# Fitting a nanobody to an IclR family regulator

How can a binder cover exposed hydrophobic side chains while satisfying the polar groups around them? That is the problem at this site on an IclR family transcriptional regulator from Alphaproteobacteria. Its helices mix phenylalanine, leucine and methionine with charged residues, and neighbouring strands offer backbone hydrogen bonds.

Target sequence: MNSKGGVAAVDRAFAIMQAFTHQRPVMTLAEISRVTGLYKSTILRLLGSLEKSYFVVQRADGSYQLGPGLLELASIYQDSFDLRQFVHPTLERLVAETGEGASFFIRHAEMQMCLFRVDGNQTIRDYTIRLGDRRPLDKGASAEAFRKFEDKGGPYTVDDLVVGSFGAVTPEMAALAAPVFGQGNDLVGVITLSGPLSRFDEPAVARLKPILAEQIVTLSRMLGAQPGLFRGV

Starting nanobody: EVQLVESGGGLVQPGRSLTLSCAASGFTVSNSLMGWYRQAPGKQRELVAAINGGDIMYADSVKGRFTISRDNAKNSIYLQMNSLRPEDTALYYCARGWIGKYAFIRIVWGQGTQVTVSS

All structures and outcomes here are predicted by computer, and none has been measured. Numbering is sequential along each chain and follows no antibody scheme.

At the start, the binder's CDR1, CDR2 and framework gather around target F86, while CDR3 reaches from the helices to target L187 and V188. Each variant makes one or more swaps in the binder and is compared with the running best from which it is made.

## A103->Y/R106->W

Binder A103 shares a backbone hydrogen bond with target V188, while binder R106 has no lasting contact. What do two large aromatics do here?

Result: The variant scores far below the starting design, and the prediction cannot place it reliably. Crowding at position 103 is plausible, but the two swaps cannot be separated.

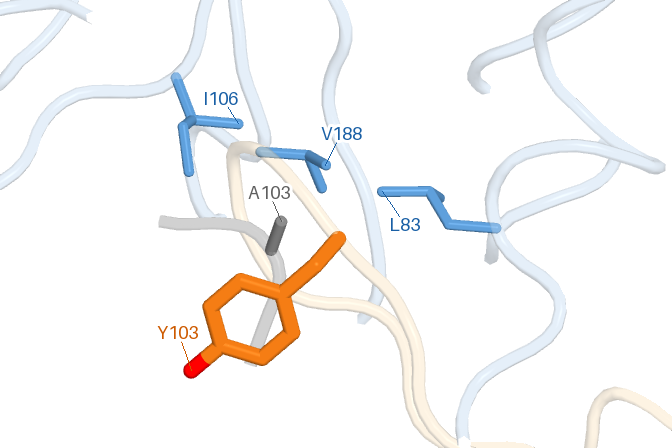
A103->Y overlaid on the earlier pose, with the old side chain gray, the new one orange, and target L83, I106 and V188 blue. In every panel, a dashed line is a polar contact in that particular model; some don't hold up in repeat predictions, and the text doesn't count them.

## I99->L

Binder I99 lies against target L83, F86, V188 and L223, and its backbone hydrogen-bonds to that of target Q183. Does moving the side chain's branch point matter?

Result: Leucine scores below isoleucine. It keeps three hydrophobic partners but loses target F86 and the Q183 bond. Branching next to the backbone may help hold the loop in its bonding shape.

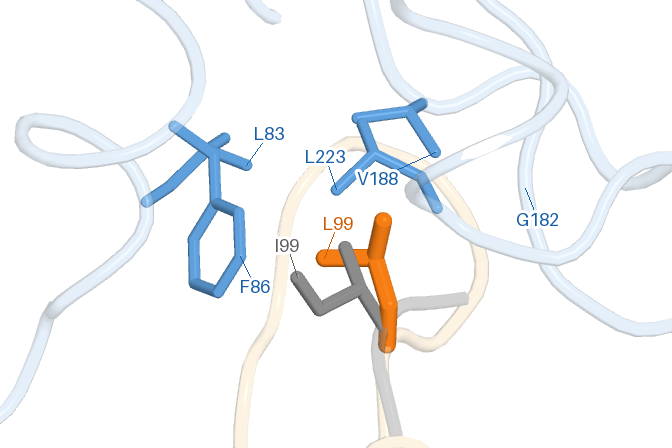
I99->L with target L83, F86, V188 and L223.

## I105->D

Binder I105 rests on target F81 and L83. How does aspartate fare in its place?

Result: This variant scores below the running best and has no dependable pose. A charge beside two nonpolar side chains probably sheds water without gaining a partner.

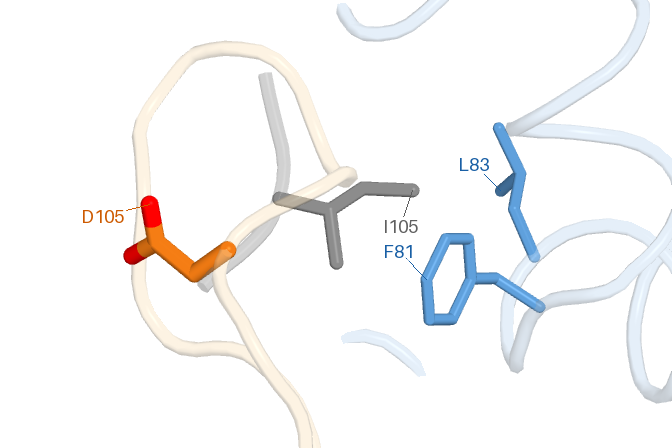
I105->D with target F81 and L83.

## G97->I/W98->Q

Binder G97 makes no regular contact, and its neighbour W98 leans on target Q183. What happens when one gains bulk and the other loses it?

Result: The pair scores above the starting design and becomes the running best. I97 reaches target F86, Q98 has no consistent partner, and binder K101 gains a backbone hydrogen bond to target D186. Extra cover for F86 is a likely benefit, though either swap could contribute.

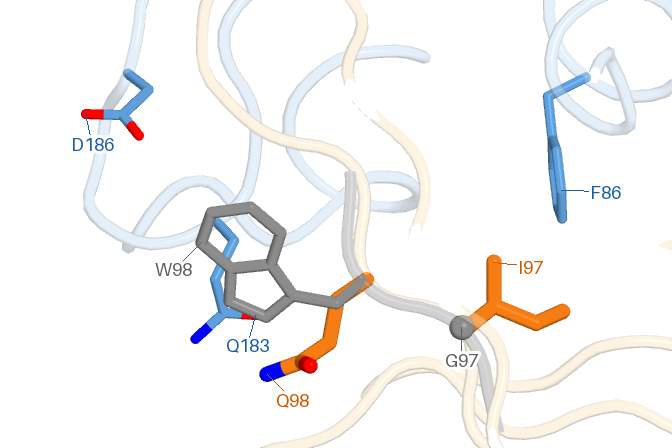
G97->I/W98->Q with target F86, Q183 and D186.

## L33->Y

In CDR1, binder L33 now touches target F86 and M222. How does an aromatic ring suit those neighbours?

Result: Tyrosine scores far below leucine, leaving the binder's placement uncertain. The longer, rigid side chain may not fit between the surfaces.

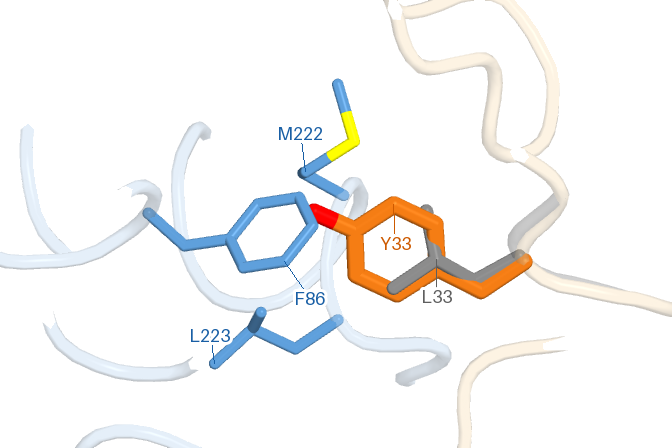
L33->Y overlaid on the earlier pose, with target F86, M222 and L223.

## I99->Q

Binder I99 still meets target L83, F86, V188 and L223 and bonds to the Q183 backbone. Can a polar amide do this job?

Result: The swap scores far below the running best. Q99 retains only target V188 and L223. Binder A103 picks up target F81, but binder K101 loses its bond to target D186. This nonpolar cluster probably offers an amide little in exchange for water.

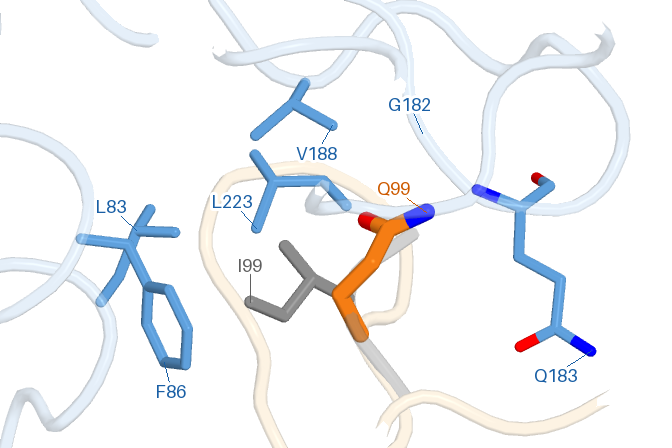
I99->Q with target L83, F86, Q183, V188 and L223.

## I97->D

Binder I97 sits against target F86. What follows when it becomes a carboxylate?

Result: Aspartate scores below isoleucine, although it still touches the ring. A few contacts appear elsewhere, while binder K101 loses its bond to target D186 and binder I105 leaves target D82. A hydrocarbon is probably the better partner for F86.

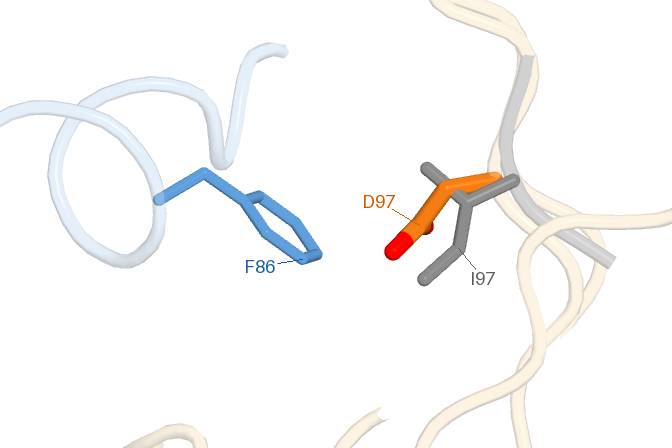
I97->D with target F86.

## L33->N/M57->K

Binder L33 and M57 both contact target F86 and M222, and M57, in CDR2, also meets target Q85. What if both turn polar?

Result: Together they score far below the running best, and no trustworthy pose emerges. Loss of hydrophobic cover is a reasonable explanation, with each swap's share unknown.

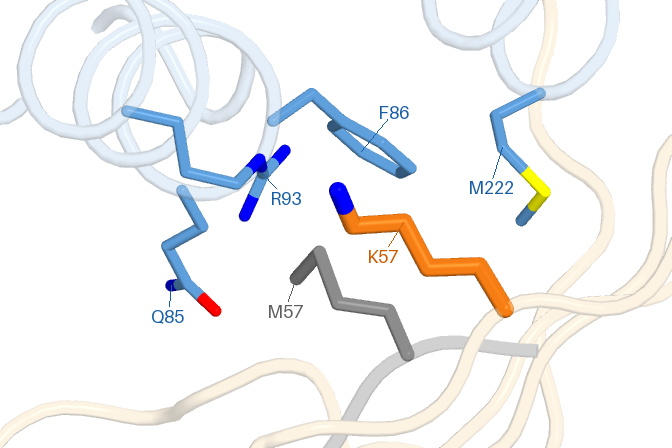
M57->K with target Q85, F86, R93 and M222.

## Y102->N

Binder Y102, in CDR3, lies against target R107. How does a small amide compare with the ring?

Result: Asparagine scores above tyrosine and is carried forward. N102 pairs its backbone with that of target L187, restoring a hydrogen bond seen at the start, while binder K101 gives up its bond to target D186. The smaller residue may let the loop settle along the strand.

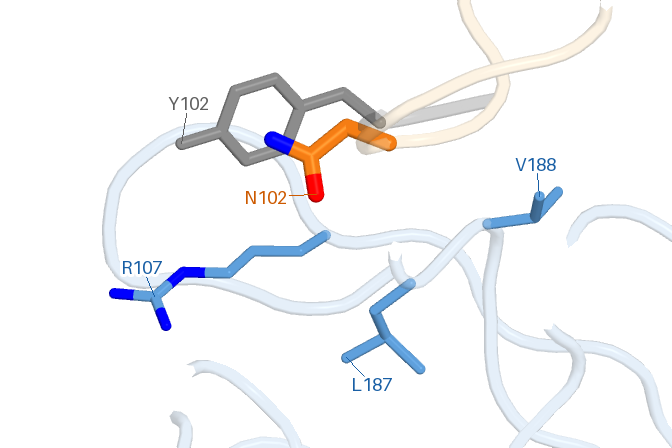
Y102->N with target R107, L187 and V188.

## N52->T/M57->Y

Binder N52 touches target M222 and hydrogen-bonds to its backbone, while binder M57 covers target F86 and M222. How does CDR2 respond to threonine and tyrosine?

Result: This combination scores far below the running best. T52 touches M222 without the bond, and Y57 trades its hydrophobic contacts for a hydrogen bond to target Q85. Binder Y37 gains a bond to target D82, but binder L47 and Q98 lose theirs to target Q85 and Q183. The new polar contacts apparently cannot replace what is lost.

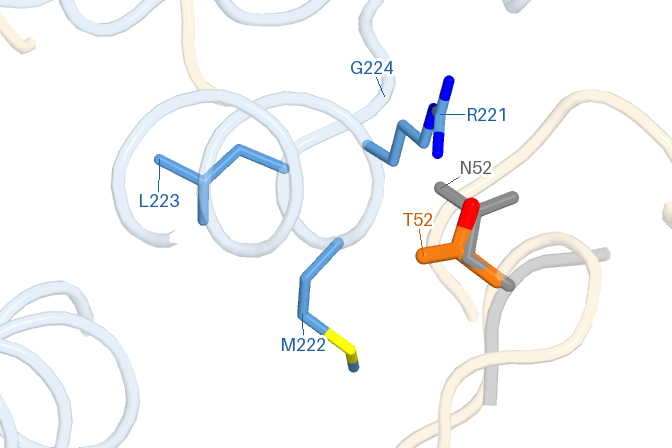
N52->T with target R221, M222, L223 and G224.

## L33->V/I56->R/N102->H

Binder L33 contacts target F86, binder I56 grazes target M222, and binder N102 bonds to the backbone of target L187. What comes of changing all three CDRs?

Result: The variant scores below the running best. V33 meets target L223 instead of F86, R56 stays peripheral, and H102 keeps the backbone bond while adding target R107. Binder N52 and Q98 lose their hydrogen bonds. Valine may be too short to reach F86, though no swap is isolated.

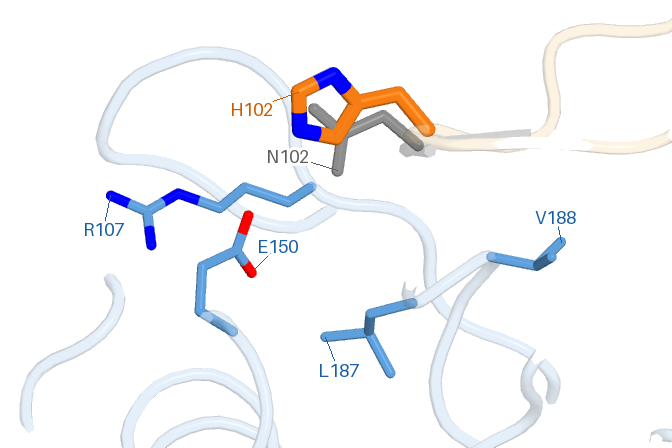
N102->H with target R107, E150, L187 and V188.

## N52->I/Q98->L/A103->F

Binder N52, Q98 and A103 hydrogen-bond to target M222, Q183 and V188, respectively. What does more hydrophobic surface bring?

Result: The trio scores far below the running best. I52 and L98 lose their hydrogen bonds, and binder I99 loses target L223 and its Q183 bond. F103 keeps its backbone bond and touches target L83, V87, F104, I106, L115, F116 and V188. The ring may win these contacts by displacing the rest of CDR3, but the other swaps could also be responsible.

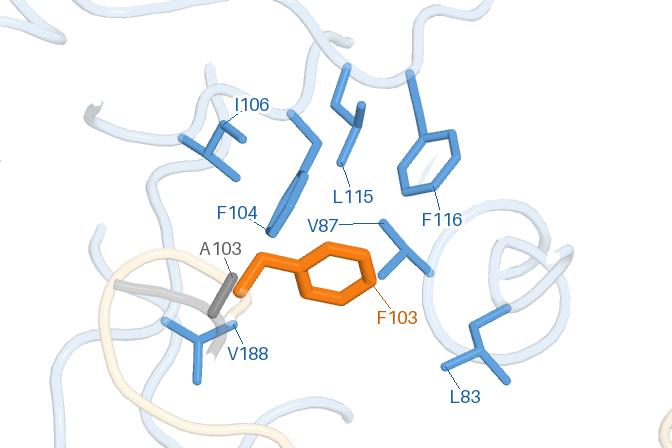
A103->F with target L83, V87, F104, I106, L115, F116 and V188.

## A103->M

Binder A103 holds target V188 through its backbone. How does a longer, flexible side chain do as the only swap?

Result: Methionine scores far below alanine. It reaches target F81, L83, I106 and L115, but the backbone bonds to target V188 and L187 both disappear, and binder I99 leaves target L223. Despite gains at binder L33 and K101, bulk here seems to pry the loop off the strand.

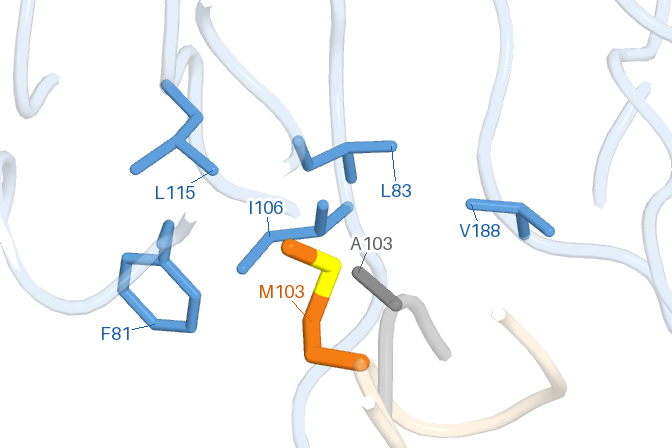
A103->M with target F81, L83, I106, L115 and V188.

## N31->S/D55->E/I99->V

Binder N31 has no stable contact, and binder D55 only brushes target R221 and M222. Binder I99 touches target L83, F86, V188 and L223 and bonds to Q183. What do three conservative swaps add up to?

Result: They score above the running best, and all are kept. S31 stays unengaged, while E55 settles against R221 and M222. V99 gives up F86 but keeps its other contacts, including the backbone bond, and binder L33 gains target M222 and L223. Glutamate's longer reach toward arginine may help, as may valine's compact branch, but neither can be credited alone.

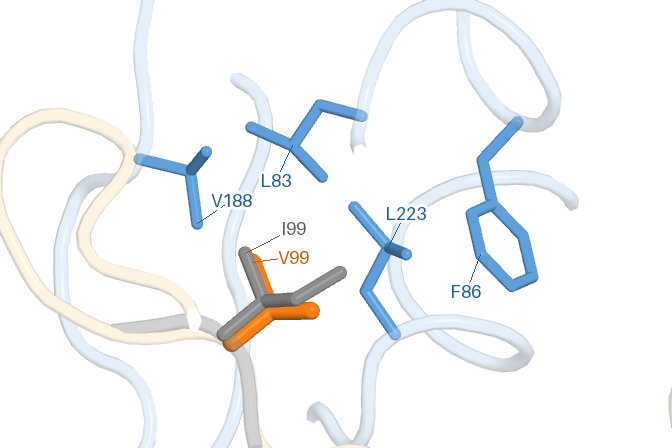
I99->V with target L83, F86, V188 and L223.

## A50->E

Binder A50, in CDR2, sets its methyl group against target F86. What does glutamate do there?

Result: It scores far below the running best, with no convincing placement on the target. Added size and charge are both likely burdens beside the ring.

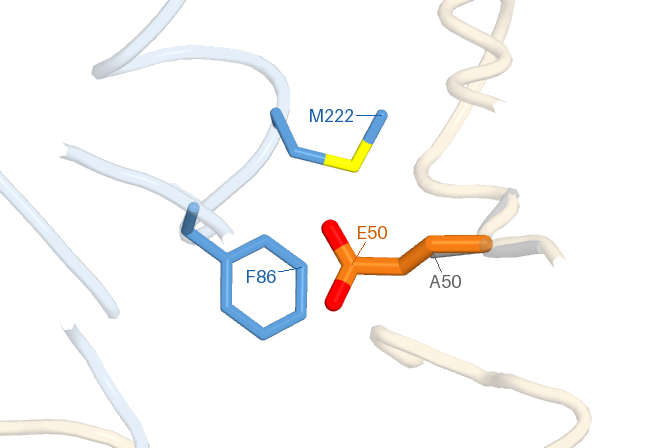
A50->E overlaid on the earlier pose, with target F86 and M222.

## What this target wants

The overall best carries N31->S/D55->E/G97->I/W98->Q/I99->V/Y102->N. It scores far above the start, and its interface is predicted with confidence.

Final nanobody: EVQLVESGGGLVQPGRSLTLSCAASGFTVSSSLMGWYRQAPGKQRELVAAINGGEIMYADSVKGRFTISRDNAKNSIYLQMNSLRPEDTALYYCARIQVGKNAFIRIVWGQGTQVTVSS

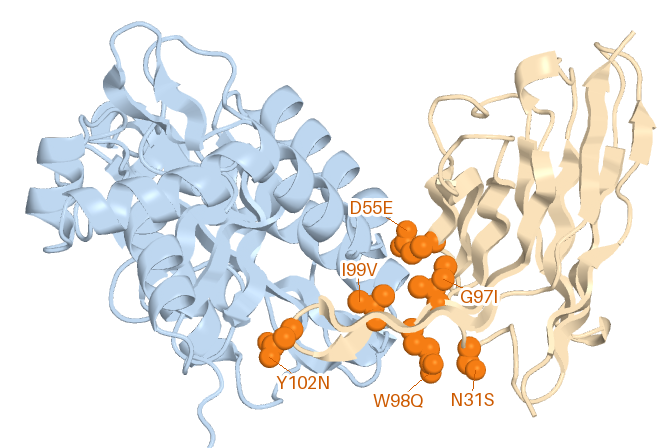
The final complex, with the target pale blue, the binder pale orange and side chains that differ from the start as orange spheres.

The predictions favor a nonpolar collar around target F86, built from binder L33, L47, A50, M57 and I97. Beside it, they favor keeping binder N52 for its bond to the backbone of target M222, and they accept glutamate at binder position 55, next to target R221.

In CDR3, the favored side chains preserve backbone pairing. Valine or isoleucine at binder position 99 fits against target L83, V188 and L223 while keeping the bond to Q183. Binder N102 and the small A103 pair with target L187 and V188, and isoleucine is preferred to aspartate at binder position 105.

The predictions argue against negative charge at binder positions 50, 97 and 105, tyrosine at 33, leucine or glutamine at 99, and bulk at 103. At this site, extra side-chain contacts appear to be a poor trade when they cost the loop its backbone pairing with the target.